Mutating an antibody Fv against a bacterial polymerase beta nucleotidyltransferase domain-containing protein

Target: MNKMEYRSVWDERKEEERQRRKSAIEKAELVAKVLKDKYHAKETILFGSLVSRPDFLWCGTDIDLLVKGLNSKKYFKILAEVSALAHPFQIDLIPFEKAMSPIKKRALKEGLRI

Starting Fv: VH: DVQLQESGPSLVKPSQTLSLTCSVTGDSITDDKWSWIRKFPGNRLEYMGYVSYRGDTYYNPSLKSRISITRDTSKNQYYLDLNSVTTEDTATYYCANYALEYWGQGTLVTVSA VL: DIVLTQSPATLSVTPGNSVSLSCRASQSVGLSLHWYQQKSHESPRLLIKYAEVLDSGIPSRFSGSGSGTDFTLSINSVETEDFGMYFCQQNYDKLVTFGGGTKLEIK

In silico complex, binder last:
Amino acid sequence: MNKMEYRSVWDERKEEERQRRKSAIEKAELVAKVLKDKYHAKETILFGSLVSRPDFLWCGTDIDLLVKGLNSKKYFKILAEVSALAHPFQIDLIPFEKAMSPIKKRALKEGLRI
Amino acid sequence: DVQLQESGPSLVKPSQTLSLTCSVTGDSITDDKWSWIRKFPGNRLEYMGYVSYRGDTYYNPSLKSRISITRDTSKNQYYLDLNSVTTEDTATYYCANYALEYWGQGTLVTVSA
Amino acid sequence: DIVLTQSPATLSVTPGNSVSLSCRASQSVGLSLHWYQQKSHESPRLLIKYAEVLDSGIPSRFSGSGSGTDFTLSINSVETEDFGMYFCQQNYDKLVTFGGGTKLEIK
């Protein structure tokens, strides 16, 4: 494999990663819309590896959402539905009202309101 | 199991107000937004608007001067009032939740002199 | 208003054959496009939500695809109970709109 073939394969892999990230953000935006429209969530914040993790630490989920005003009685029903919408990406749905203070602080500082 | 049922008159005279009731069972109307939709002769569907638990409403701009959607949480019902009807308002009227997952069976309302 | 244009207006098919129905939006609706079936004298029934997700209890012969402006509902091996009207619906915008429908009828 010559240098031009190596560069071409590397460029294709970079393009695939960029398209995967774009698709994950699209699914996150869909999930946010459903949470607001159907489940009356007040605010949704995308954080984690899609937004603030470019370097070397890995997260177990593709999409991390901090959600204000989520009905805790329906949490598992909501999680099941939004997980189906987010397929093939894994989603972590974190109620703002129950989130640990470091998670809130990081999401509010670095997250993208969607 | 959420179930919706429309009720009201099947015949309304021009210039009068069309008034319909949607009765909801299997869920509290305080847990969702609730919609009205109509289907004209010729299979054209039109979204009319919704009412929320807090009483917030949204109306299709084409209807906004004539439409009112209200609710009574104690009866678990919500209502459609459409003022100044004409024969062009003849349609089958449906109630449904906001996400349009659960629909009533529909009620045909004919506007005729 | 976001206009949804469905084609064809009528589709005649022999049971057992497969079909595809088209819905085109006048502007992007992302994935917020849904498909309904309505048989004679019945209320609309949700088939596909958010372009590609089957609603509970819908047979696997139904599938949806697309994003943005171009969407397709596919029925693999049409059965006699599938005949009726099919509508697309968008809720990307606050004003919900529906397509004009495709009538699926026996050939």

The site is mostly helical. Target Leu30, Val34 and Leu85 form a hydrophobic patch amid charged residues, including Glu26, Lys27, Lys33, Asp37, Lys38 and Glu81, while loops contribute His40 and Lys74. HC and LC denote the antibody's heavy and light chains, each numbered sequentially. Every structure and binding outcome here is computed, and none is measured.

1. Against the target, the LC K49R plus LC Y50Q form is predicted to perform far worse than the starting design. Framework LC Lys49 has no steady contact, but LC Tyr50 in CDR-L2 rests on target Leu30, Val34 and Leu85. The candidate has no reliable pose. Polar glutamine probably covers that patch poorly, though either mutation could be responsible.

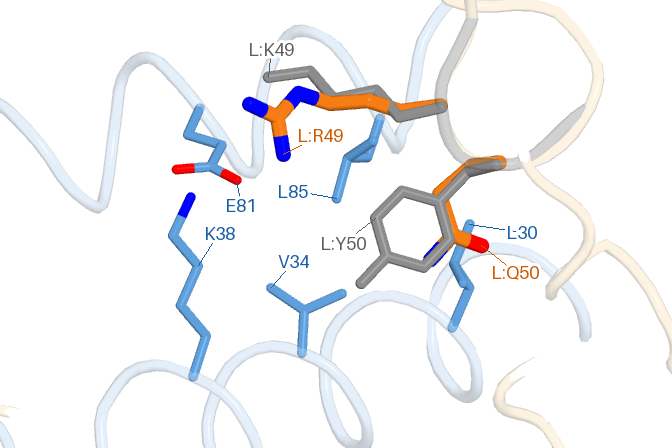
LC Y50Q and K49R on the earlier pose near target Leu30, Val34, Lys38, Glu81 and Leu85, with old side chains gray, new ones orange and target residues blue. Only one of the repeated predictions is pictured each time, with dashes for its possible hydrogen bonds; the text goes by what most predictions agree on, which may be fewer bonds.

2. HC D32Q with LC Y50V renders the modelled binder far less sticky. HC Asp32 in CDR-H1 only grazes target His40, so the lost tyrosine is the likelier cause. Valine is hydrophobic but may be too short to span the patch, and no dependable pose emerges.

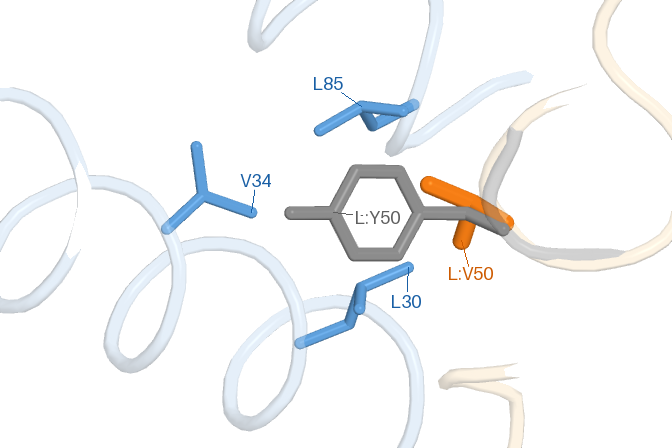
LC Y50V on the earlier pose, with target Leu30, Val34 and Leu85.

3. HC E101G with LC Y92R weakens predicted binding. HC Glu101 in CDR-H3 forms a salt bridge with target Lys38, while LC Tyr92 in CDR-L3 makes a backbone hydrogen bond to target Lys33. The new pose is uncertain, but glycine cannot keep the bridge, and arginine could repel the lysine.

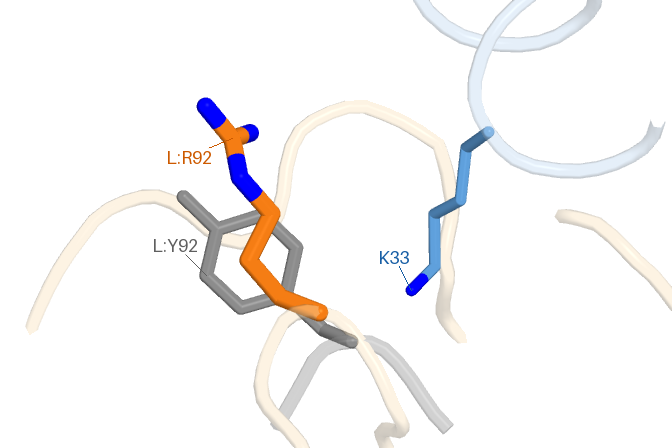
LC Y92R beside target Lys33.

4. HC E101Y with LC Y92L makes for a far worse binder in the prediction, with no settled pose. The same two contacts are at stake. Tyrosine removes the like-charge pairing of HC Glu101 with target Glu81, but also gives up the Lys38 salt bridge, which may matter more.

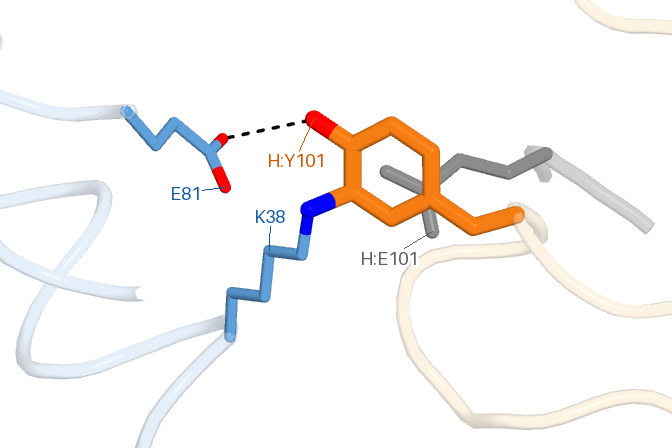
HC E101Y with target Lys38 and Glu81.

5. What HC K33R and LC N91Y do to computed binding is weaken it. HC Lys33 in CDR-H1 lies against target His40, and LC Asn91 in CDR-L3 makes a backbone hydrogen bond to target Lys33. Both replacements are bulkier and might crowd the interface, but the pose is too uncertain to tell.

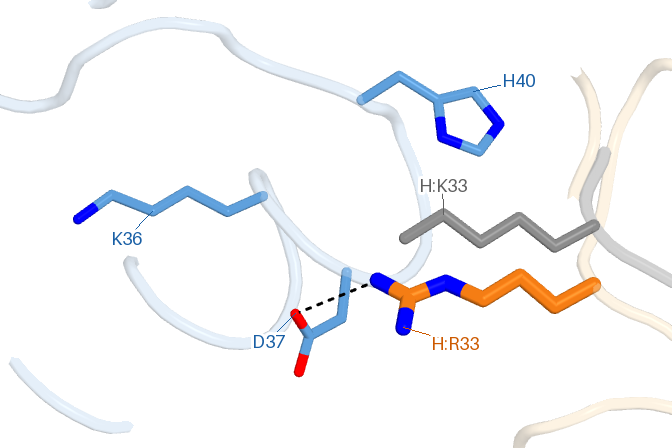
HC K33R with target Lys36, Asp37 and His40.

6. The LC S32H plus LC Y50M form is expected to perform far worse than the working design, still the original. LC Ser32 in CDR-L1 just brushes target Leu30 and Lys33. Histidine may not fit there, and flexible methionine lacks the flat ring that covers the hydrophobic patch. No convincing pose results.

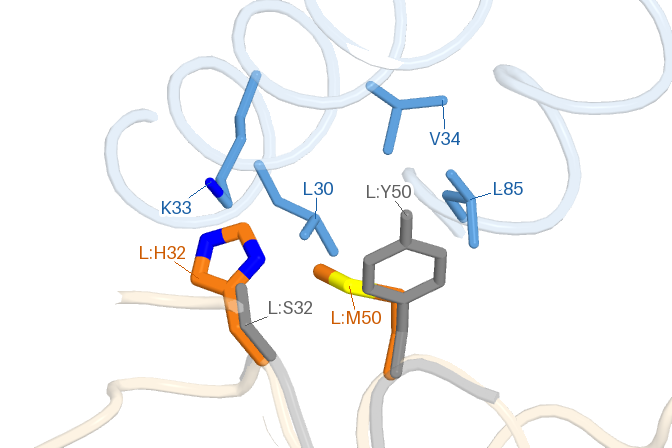
LC S32H and Y50M on the earlier pose, with target Leu30, Lys33, Val34 and Leu85.

7. HC E101W leaves the Fv far less sticky in the model, without a trustworthy pose. This single mutation shows that the position matters in itself. Losing the salt bridge to target Lys38 would fit the glycine and tyrosine candidates too, and tryptophan's bulk may add to the cost.

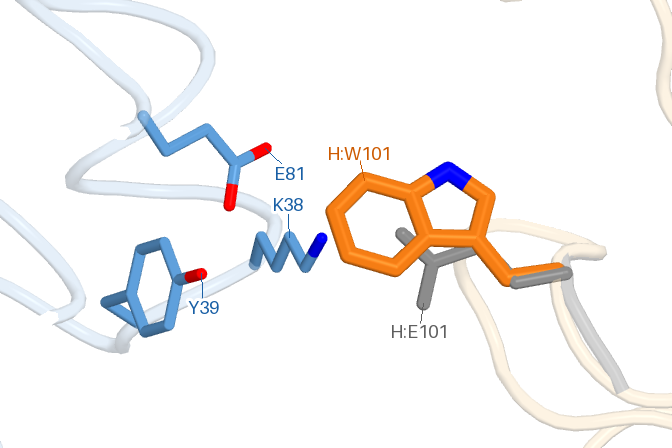
HC E101W on the earlier pose, with target Lys38, Tyr39 and Glu81.

8. HC Y98E with LC Y92M weakens modelled binding. HC Tyr98 in CDR-H3 leans on target Asp37, so glutamate would replace a packing ring with a repelling charge. Methionine could in principle keep the LC backbone bond to target Lys33, but the pose is unresolved and the two effects cannot be separated.

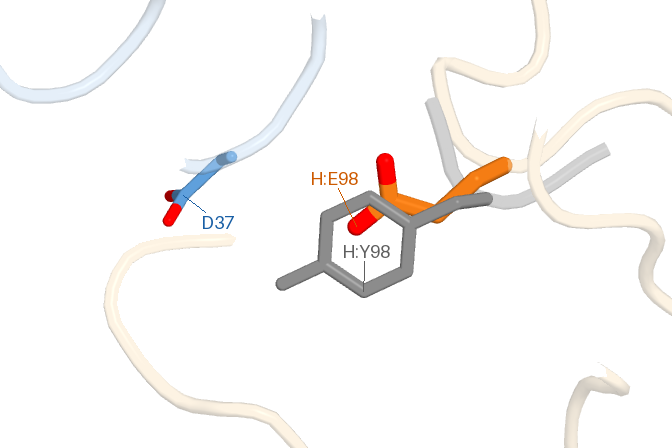
HC Y98E beside target Asp37.

9. HC Y98K with LC S32V makes for a worse predicted binder, again with no firm pose. Lysine could complement target Asp37, so this hints that ring packing matters more than charge. However, valine also adds bulk where LC Ser32 skims target Leu30 and Lys33.

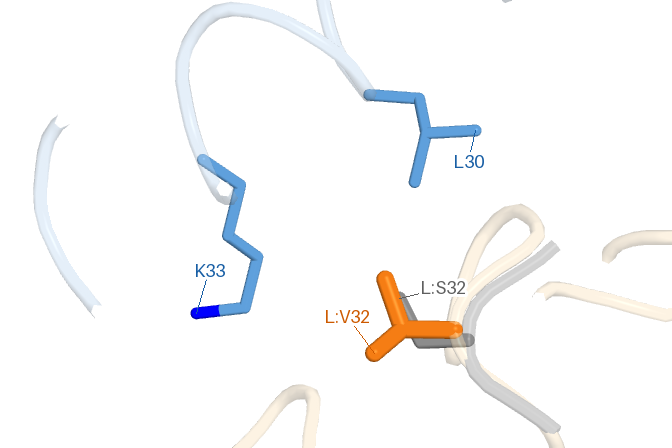
LC S32V with target Leu30 and Lys33.

10. What LC Y92T does to predicted binding is leave it about as is. The backbone hydrogen bond to target Lys33 gives way to a faint touch, so neither that bond nor the ring appears essential in this design. The working design keeps its tyrosine.

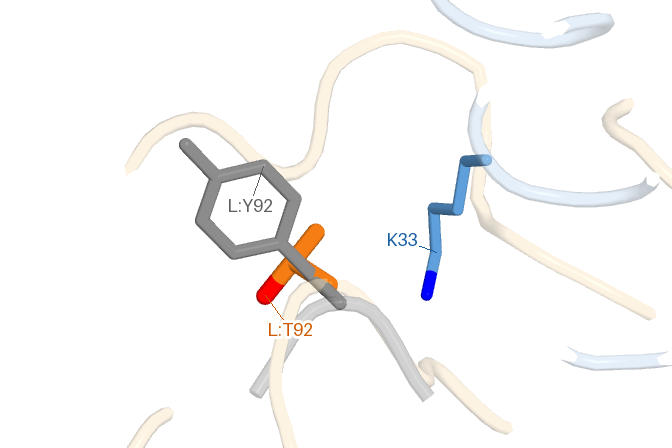
LC Y92T beside target Lys33.

11. The HC Y98W form is predicted to perform better than the working design. Tyrosine packs against target Asp37, whereas tryptophan reaches both Asp37 and Lys38. The wider ring plausibly covers more of these side chains, enough to outweigh a lost backbone hydrogen bond from LC Asn91 to target Lys33. This mutation carries forward.

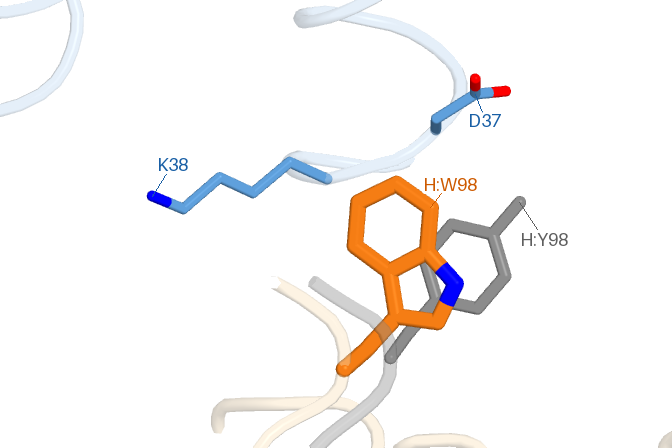
HC Y98W with target Asp37 and Lys38.

12. HC K33R with LC Y92L renders the computed binder far less sticky. In the working design, HC Lys33 now hydrogen bonds to the target Asp37 backbone as well as touching His40, and LC Tyr92 both bonds to and packs against target Lys33. The candidate finds no clear pose, perhaps because arginine keeps lysine's charge but not its geometry.

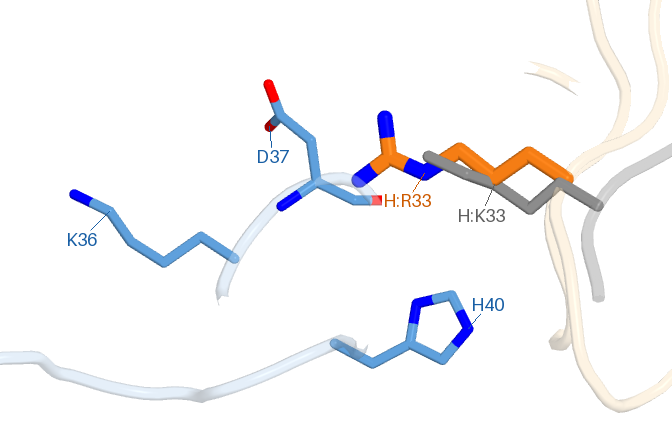
HC K33R near target Lys36, Asp37 and His40.

13. HC D31Y with LC Y50N greatly weakens predicted binding and leaves the pose undetermined. HC Asp31 in CDR-H1 only grazes target Lys74, while small, polar asparagine is a poor match for Leu30, Val34 and Leu85. Every LC Tyr50 replacement so far fares badly, although each has a partner mutation.

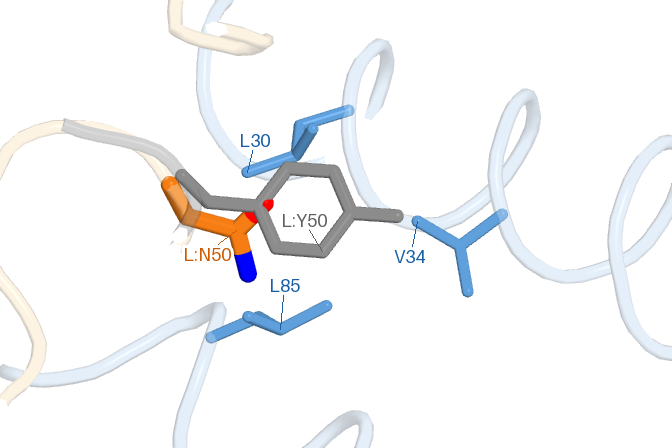
LC Y50N on the earlier pose, with target Leu30, Val34 and Leu85.

14. HC K33R with LC Y92I makes for a far worse modelled binder, with no secure pose. Contacts with target Asp37, His40 and Lys33 are again at risk. Arginine is the recurring suspect, but it is never tested alone, and the tyrosine may matter more now that it packs.

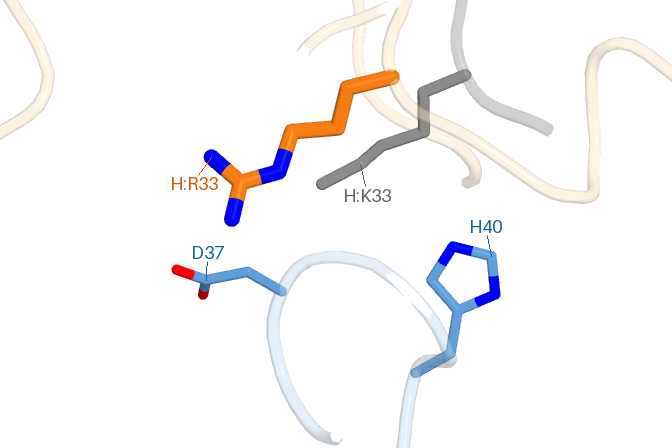
HC K33R with target Asp37 and His40.

15. What HC D31E and HC R54E do to expected binding is strengthen it. Glutamate's extra carbon apparently turns the glancing contact with target Lys74 into a salt bridge. HC position 54 in CDR-H2 has no steady contact before or after, though its charge reversal might suit this lysine-rich surface. Neither is isolated, and both carry forward.

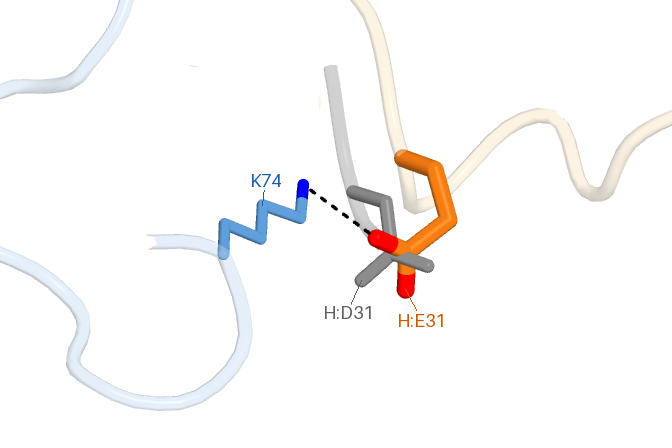
HC D31E beside target Lys74.

16. The HC S52D plus LC G30S form is predicted to outperform the working design, and both are kept. HC position 52 in CDR-H2 makes no steady contact either way, and LC Ser30 in CDR-L1 adds only a light touch on target Glu26. Meanwhile HC Tyr53 gains packing and a backbone hydrogen bond at target Lys38. The benefit may therefore be indirect, perhaps through a shift in CDR-H2.

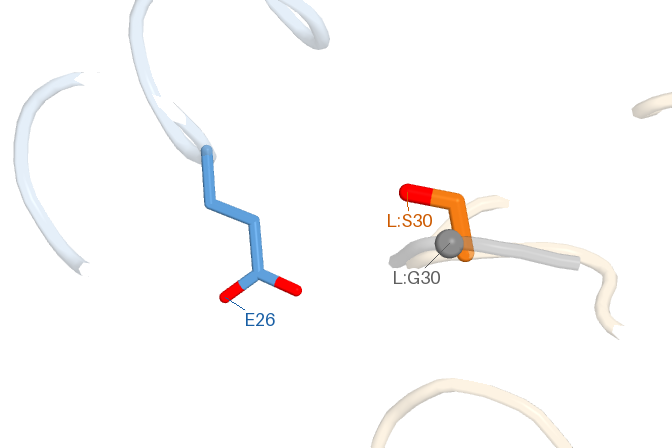
LC G30S beside target Glu26.

The best design overall carries HC D31E, S52D, R54E and Y98W with LC G30S. It is predicted to bind far better than the start, with moderate confidence in the interface.

Final Fv: VH: DVQLQESGPSLVKPSQTLSLTCSVTGDSITEDKWSWIRKFPGNRLEYMGYVDYEGDTYYNPSLKSRISITRDTSKNQYYLDLNSVTTEDTATYYCANWALEYWGQGTLVTVSA VL: DIVLTQSPATLSVTPGNSVSLSCRASQSVSLSLHWYQQKSHESPRLLIKYAEVLDSGIPSRFSGSGSGTDFTLSINSVETEDFGMYFCQQNYDKLVTFGGGTKLEIK

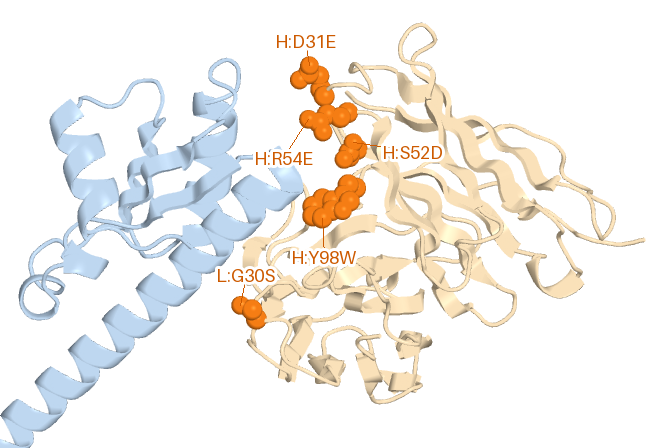
The final complex, with the target pale blue, the binder pale orange and side chains that differ from the start as orange spheres.

So what does this target want? The predictions favor aromatic cover in two places: LC Tyr50 over target Leu30, Val34 and Leu85, flanked by LC Leu31 and Val53, and HC Trp98 over target Asp37 and Lys38. They also favor acids that reach the target's lysines, with HC Glu101 meeting Lys38, HC Glu31 meeting Lys74 and LC Glu52 meeting Lys27. HC Lys33 and Tyr53 add hydrogen bonds to the target backbone at Asp37 and Lys38.

The clearest thing to avoid is trading HC Glu101 for an uncharged residue. On the weaker evidence of paired mutations, the predictions also disfavor nonaromatic residues at LC 50, charges at HC 98 and arginine at HC 33. LC 92 tolerates threonine in the starting design, but that does not establish that other substitutions are safe.